Student: Which surface of the target, a post-transcriptional regulator from Vagococcus carniphilus, does this antibody Fv cover?

The target sequence is: MTKISRTKRWLLKSVVKDWLNNLASNGYQGVTENDVWEYLCEYRWKKSSPETIALIKEDIEKMTPNEFFDYQQMKAMMTNDCQNIDDLM

The starting design is: VH: EVQLVESGGNLVQPGGSLRLSCEVSGFTFNSPAMSWVRQAPGQGLEWLSIIILGKFKVYAESVKDRFTISRPDSKNTLYLQMNSLRAEDTGTYFCARAGRGDTYRFGVWGQGTTVTVSS VL: DIQMTQSPSSLSASVGDRVTITCQASQDISNKLNWYQQKPGKAPKLLIYGASNLHTGVSSKFSGSGSGTHFTLTISSLQPEDIATYYCQQSRTYPISFGGGTKVEIK

Predicted structure:
Amino acid sequence: MTKISRTKRWLLKSVVKDWLNNLASNGYQGVTENDVWEYLCEYRWKKSSPETIALIKEDIEKMTPNEFFDYQQMKAMMTNDCQNIDDLM
Amino acid sequence: EVQLVESGGNLVQPGGSLRLSCEVSGFTFNSPAMSWVRQAPGQGLEWLSIIILGKFKVYAESVKDRFTISRPDSKNTLYLQMNSLRAEDTGTYFCARAGRGDTYRFGVWGQGTTVTVSS
Amino acid sequence: DIQMTQSPSSLSASVGDRVTITCQASQDISNKLNWYQQKPGKAPKLLIYGASNLHTGVSSKFSGSGSGTHFTLTISSLQPEDIATYYCQQSRTYPISFGGGTKVEIK
């Protein structure tokens, strides 16, 4: 899990909000800023994050709704596997 | 077995509102994704919306500003709030359960509820 | 957005005939295609998922094939209970989209 400083999150807040606004205009809803940061830190940047604010901004701007929602599908599968497996653990 | 039963279909005037319900019964794994699909009389299937994990929502362009999908935490009920209804919204509305981890595959369907938008 | 085009829009065949329905995607969807059967006045029923996999409880008279942009559904021996409209549906991305349907009738 990659950690991003509070200062960097603050500086990038408008980039994330712009991404969320574009998402909403394309029919995707229910996504919060925290959901985006969870996706970025726990999945997209699991190994490493871009080195600079400029590179981080570029990566967020490249992020597609399908990539984000594929992660949510993966989470949904893991949730059901824990409940459905009948002790497959 | 899982059963889906839609209700709330009615005759409404253009510009009006209607709320559809889909009751989920039988054994369920707290199904992570539910969807609405409609069919105009004599026409094909049109996907409208999906809700994933009770939270993440996707809408077809034709309805994104007028319809709201929801699934309150405490209920086995899926809702579709339909506002600013138009004649072209007339049809049969199905709820469907998407697969676990495959939110694109609709393996369980209700029998539908009919909405007529007419002056 | 991915558009799905089915052909033919309708067909008539004799009992026992092998029936083939086709579906074209406007862009590559790999094997991400599902087939549904809808009998008059009924809800759709999933037949095939992932282009070629039979859904649980579906007769092996139905088979699916294809990849990329071209897909087929085959009914090996048409019977009266197979009178229905058949829909393809891409399972690659949102928004989800269905083909226009193929109405199958007996001569």

Tutor: It covers the loop from Gly27 to Val31 and nearby helices bearing Asp35, Phe69 and Gln73. All structures and binding effects here are model predictions, untested by experiment. Numbering runs sequentially along each chain; H: marks the heavy chain, L: the light, and unprefixed residues are the target's.

Student: What do H:Arg100His and H:Gly101Phe do together in CDR-H3?

Tutor: Predicted binding is about unchanged, so the start remains the working design. Both positions go from grazing the target to resting against Met77 and Leu88, and H:His100 forms a backbone hydrogen bond with Asp87. Meanwhile H:Val58 and L:Tyr94 lose Phe69, perhaps cancelling the gain.

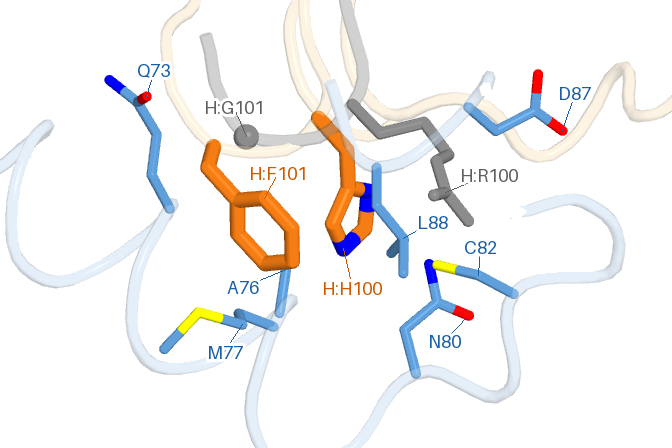
H:Arg100His and H:Gly101Phe near Met77, Asp87 and Leu88, with old side chains gray, new ones orange and target residues blue. Only one of the repeated predictions is pictured each time, with dashes for its possible hydrogen bonds; the text counts only contacts that most of the models share.

Student: And H:Leu53Gln, in CDR-H2?

Tutor: Computed binding holds steady, and leucine stays. Either side chain lies against Ala76, so this spot seems to tolerate a polar residue.

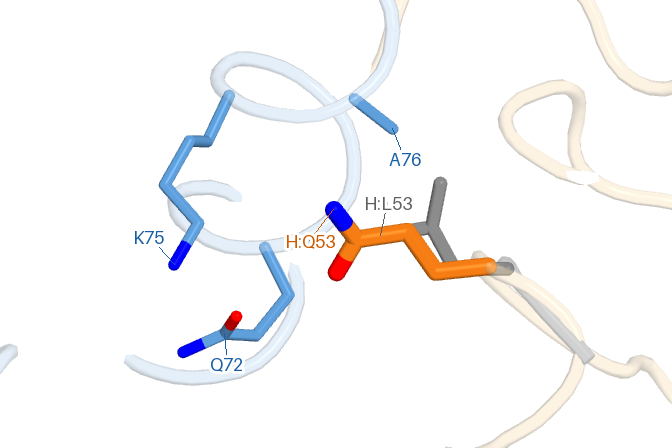
H:Leu53Gln beside Gln72, Lys75 and Ala76.

Student: What about H:Phe29Met, in CDR-H1?

Tutor: The mutation is computed to be neutral and is not kept. Phenylalanine only brushes Asn80 and Gln83, whereas flexible methionine settles against Asn80 and Cys82. Again, though, L:Tyr94 loses Phe69.

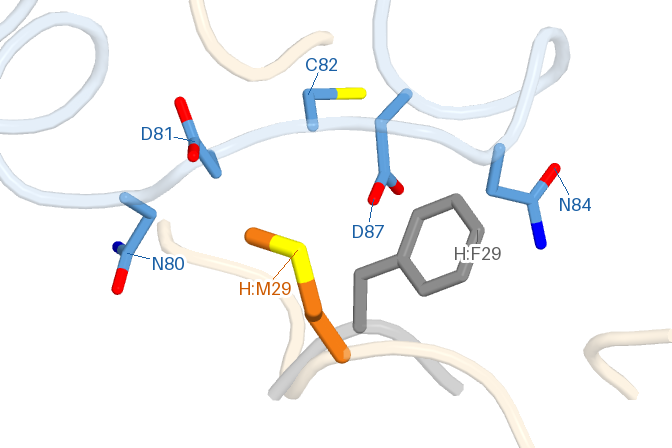
H:Phe29Met near Asn80, Cys82 and Asp87.

Student: Suppose we combine H:Asn30Arg and H:Tyr104Ser.

Tutor: Computed binding goes down. Both original residues hardly touch the target; arginine now reaches Met77, and serine hydrogen-bonds to Asn66. But the pose shifts and brings H:Asp102 near Asp70, where like charges may repel. Neither mutation can be blamed alone.

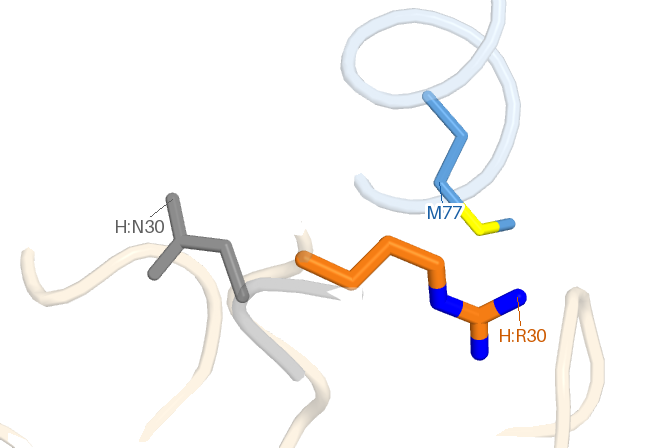
H:Asn30Arg near Met77, with the old binder laid onto the new pose.

Student: How does H:Tyr104Phe fare by itself?

Tutor: This variant is expected to be a weaker binder. Tyrosine skims Asp70 and Gln73, while phenylalanine makes no lasting contact. A hydroxyl on the ring may suit that polar patch.

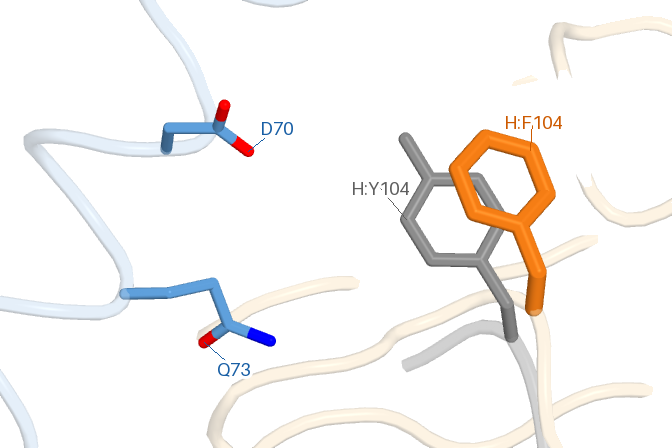
H:Tyr104Phe with Asp70 and Gln73.

Student: What happens with H:Asn30Asp plus H:Lys57Arg?

Tutor: Predicted binding is stronger, and this becomes the working design. H:Arg57 keeps lysine's backbone hydrogen bond with Gln29 and also leans against that residue, while H:Asp30 gives up a faint contact with Asn80. Elsewhere H:Arg100 gains Ala76, though some contacts with Phe69 disappear. The credit cannot be divided between the mutations.

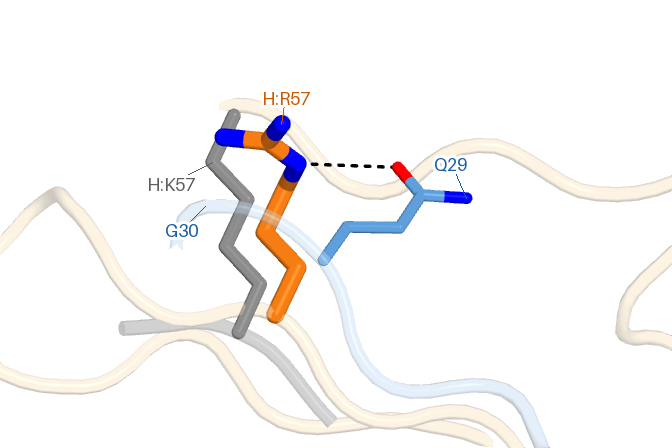
H:Lys57Arg beside Gln29 and Gly30.

Student: What does H:Phe56Tyr do in CDR-H2?

Tutor: It is predicted to destabilize the complex. Both rings nestle among Gly30, Val31, Asp35, Phe68, Phe69 and Gln72, and tyrosine adds hydrogen bonds to Asp35 and Gln72. Those may not repay the cost of stripping water from a hydroxyl in a largely nonpolar pocket.

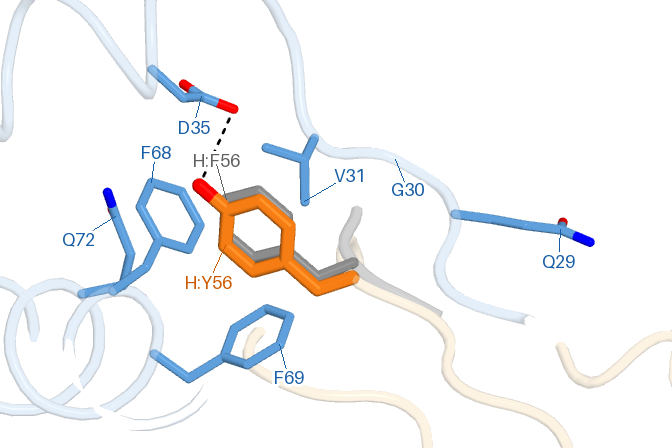
H:Phe56Tyr among Val31, Asp35, Phe68, Phe69 and Gln72.

Student: And H:Val58Leu with H:Gly99Val?

Tutor: The pair is computed to be unfavorable. Leucine adds Phe69 to valine's contact with Tyr28, but H:Ile52 loses Phe69, and H:Val99 lacks glycine's slight contact with Asp87. Leucine may fit awkwardly, or CDR-H3 may need glycine's flexibility.

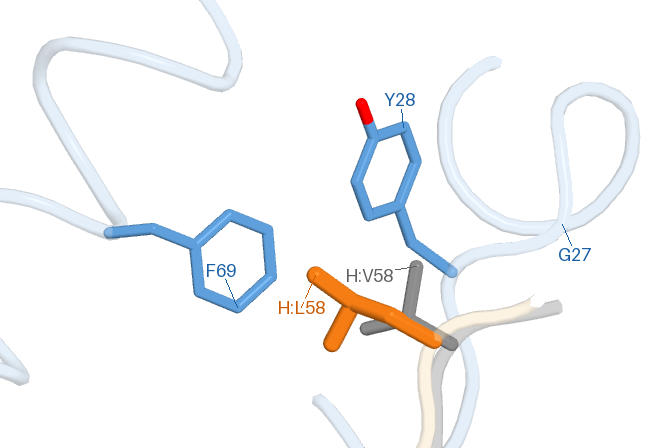
H:Val58Leu near Gly27, Tyr28 and Phe69.

Student: What if H:Leu53Gln comes with H:Tyr104Asp?

Tutor: Predicted binding is weaker. Glutamine firms up a marginal contact with Ala76, but aspartate loses tyrosine's hold on Gln73. Since H:Leu53Gln was neutral earlier, the likelier cause is the aspartate, which is short and shares the charge of Asp70.

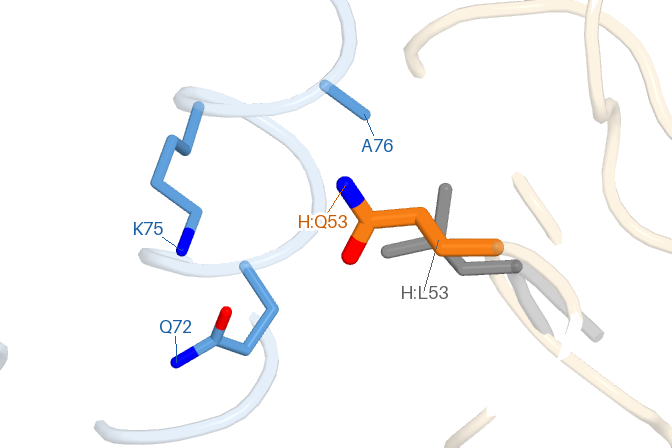
H:Leu53Gln with Gln72, Lys75 and Ala76.

Student: How about H:Val58Ile alone?

Tutor: Computed binding goes up, and isoleucine joins the working design. Valine reaches only Tyr28 here, while isoleucine spans Tyr28 and Phe69. It plausibly fills the space by these rings while keeping valine's branching near the backbone. The gain comes despite H:Asp30 approaching the like-charged Asp81.

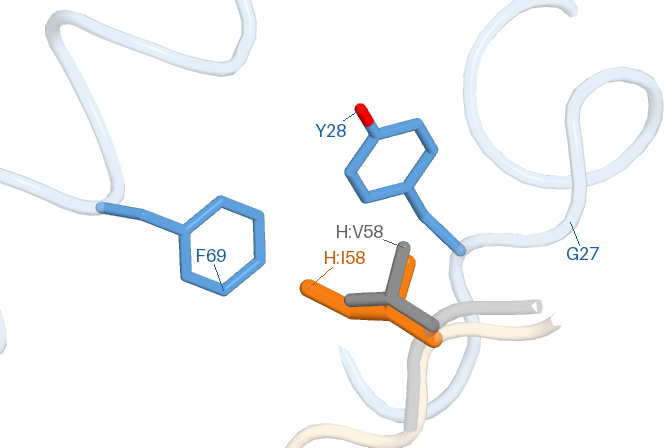
H:Val58Ile near Gly27, Tyr28 and Phe69.

Student: What does H:Phe56Tyr do on this background?

Tutor: It is again computed to be unfavorable. The ring keeps its neighbors and gains the same bonds to Asp35 and Gln72, so added hydrogen bonds need not mean a better design.

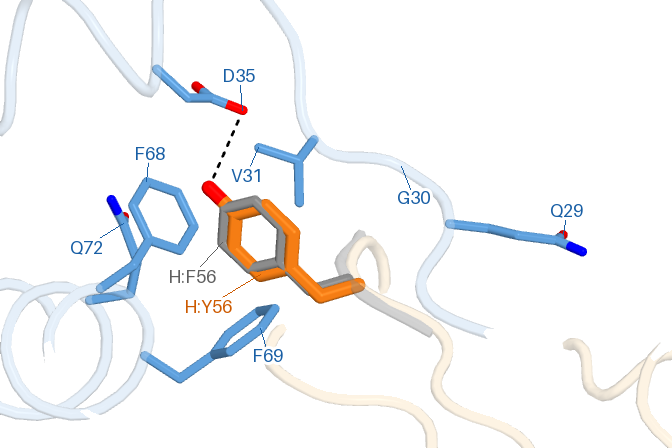
H:Phe56Tyr surrounded by Val31, Asp35, Phe68, Phe69 and Gln72.

Student: And H:Arg57Met?

Tutor: Predicted binding is much the same, and arginine stays. Methionine preserves both the backbone bond and the side-chain contact with Gln29, suggesting that positive charge is dispensable here.

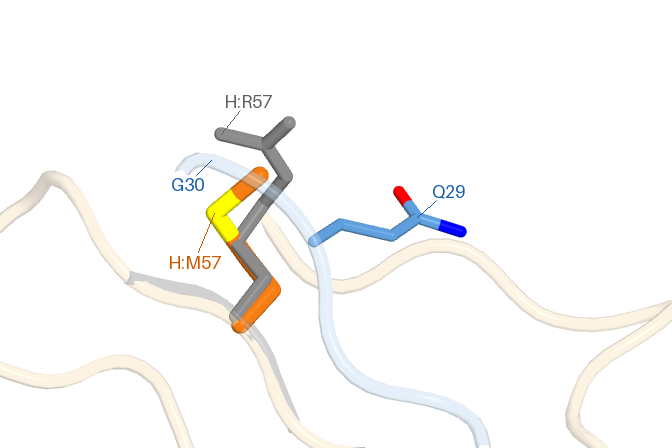
H:Arg57Met beside Gln29 and Gly30.

Student: What comes of H:Ser31Ile with H:Phe56Pro?

Tutor: This is expected to be a far weaker binder. The model cannot place it reliably on the target, so its contacts are unknown. H:Ser31 has no stable contact to lose, whereas proline removes the ring from the Phe68 and Phe69 pocket and constrains the backbone. That is the likelier cause, though it is not isolated.

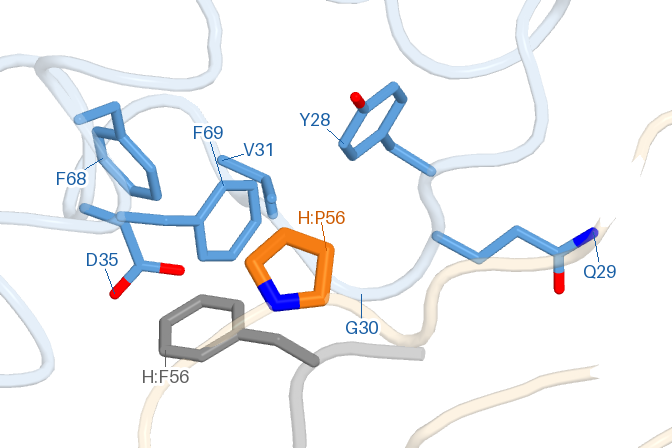
H:Phe56Pro near Val31, Phe68 and Phe69, with the variant laid onto the earlier design's pose.

Student: What about H:Arg100Thr with H:Gly101Asp?

Tutor: Computed binding goes down. In the working design, arginine forms a salt bridge with Asp81 and hydrogen-bonds to the Ala76 backbone; threonine only meets Met77. The pose shifts, and H:Asp101 makes a backbone hydrogen bond to Gln73, which glycine just grazes. Trading positive for negative charge probably suits this acidic region poorly.

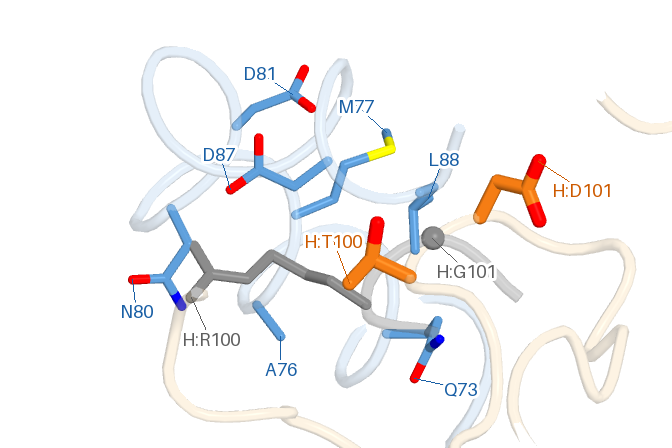
H:Arg100Thr and H:Gly101Asp near Gln73, Ala76, Met77 and Asp81.

Student: And H:Tyr104Ile?

Tutor: Predicted binding is weaker. Tyrosine lightly touches Asn66 and Gln73, while isoleucine holds neither, and the salt bridge from H:Arg97 to Asp87 disappears. Tyrosine's combination of reach and polarity may matter more than its sparse contacts suggest.

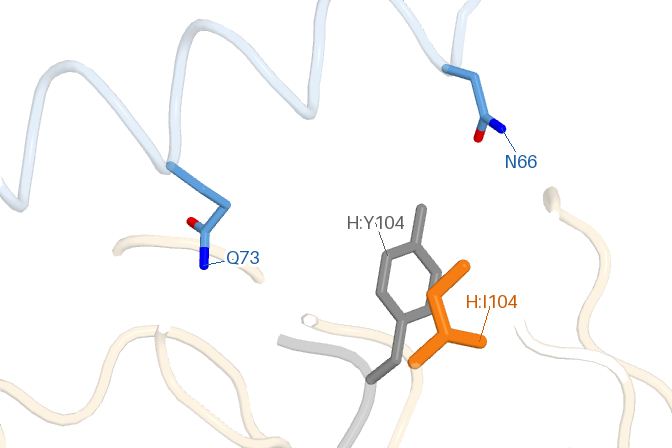
H:Tyr104Ile with Asn66 and Gln73.

Student: What does L:Pro95Lys do in CDR-L3?

Tutor: It is predicted to stabilize the complex and enters the working design. Proline makes no persistent contact, whereas lysine lies along Tyr28 and hydrogen-bonds to the Asn26 backbone, as its long, amine-tipped chain allows. The pose also shifts, bringing L:Tyr94 against Asn66 and parting H:Asp30 from Asp81, which may contribute.

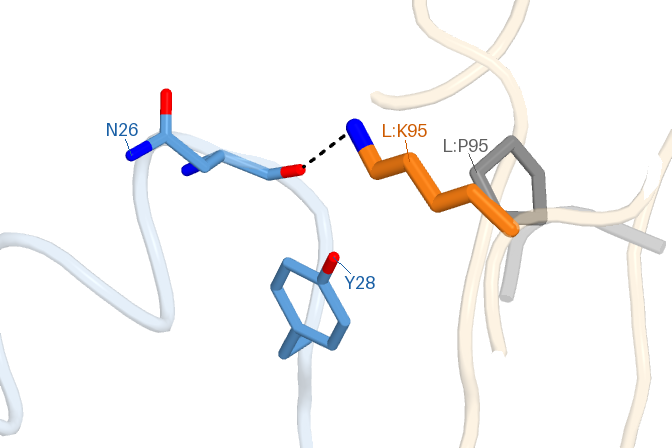
L:Pro95Lys beside Asn26 and Tyr28.

Student: And H:Ile58Leu together with L:Lys95Gly?

Tutor: Computed binding goes down sharply. Glycine forfeits lysine's contacts with Asn26 and Tyr28, and leucine keeps Tyr28 but trades Phe69 for Gly27. The pose moves, and H:Phe56 loses Phe68. Both mutations alter the grip around Tyr28, so either or both could be responsible.

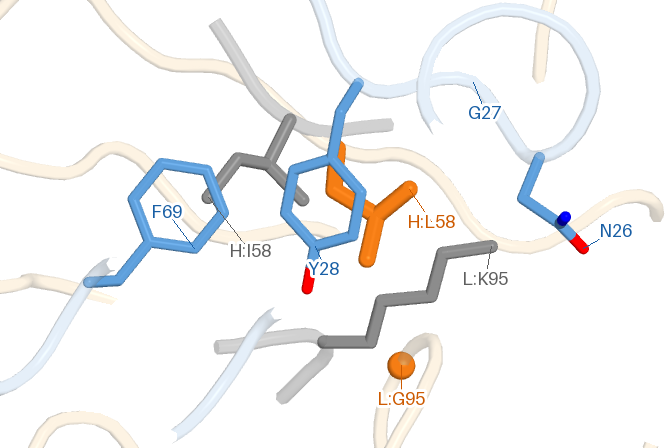
H:Ile58Leu and L:Lys95Gly near Asn26, Gly27, Tyr28 and Phe69.

Student: Which design is best overall?

Tutor: The one carrying H:Asn30Asp, H:Lys57Arg, H:Val58Ile and L:Pro95Lys. It is expected to be a much stronger binder than the start, and its interface is predicted with confidence.

Its sequence is: VH: EVQLVESGGNLVQPGGSLRLSCEVSGFTFDSPAMSWVRQAPGQGLEWLSIIILGKFRIYAESVKDRFTISRPDSKNTLYLQMNSLRAEDTGTYFCARAGRGDTYRFGVWGQGTTVTVSS VL: DIQMTQSPSSLSASVGDRVTITCQASQDISNKLNWYQQKPGKAPKLLIYGASNLHTGVSSKFSGSGSGTHFTLTISSLQPEDIATYYCQQSRTYKISFGGGTKVEIK

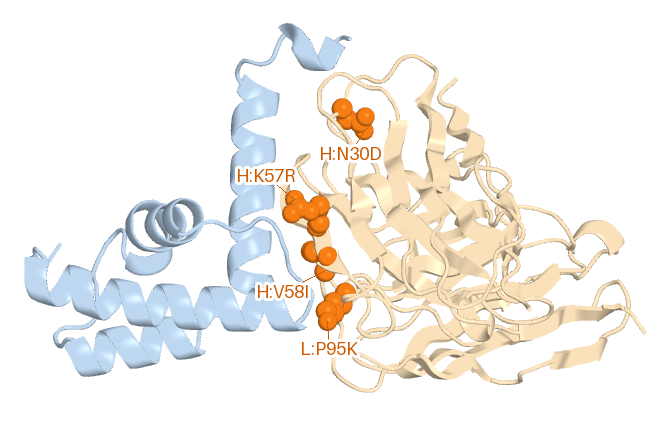
The whole final complex, with the target pale blue, the binder pale orange and side chains that differ from the start as orange spheres.

Student: So what does this target want from a binder?

Tutor: The predictions favor a nonpolar grip on its aromatic residues: H:Phe56 in the pocket by Val31, Phe68 and Phe69, and H:Ile58 across Tyr28 and Phe69. They also favor a long hydrogen-bond donor, L:Lys95, reaching past Tyr28 to Asn26.

Around that core, H:Arg57 and H:Tyr59 pair through their backbones with Gln29 and Gly27, and methionine serves about as well as that arginine. H:Lys55 forms a salt bridge with Asp35, and L:Tyr94 contacts Asn66, Phe69 and Asp70, though neither was varied. H:Thr103 and H:Tyr104 hydrogen-bond to Gln73, and every variant replacing that tyrosine has weaker predicted binding.

The predictions argue against adding a hydroxyl to H:Phe56. Less certainly, because these came in pairs, they disfavor proline there, leucine in place of H:Ile58, glycine in place of L:Lys95, and new acidic residues in CDR-H3.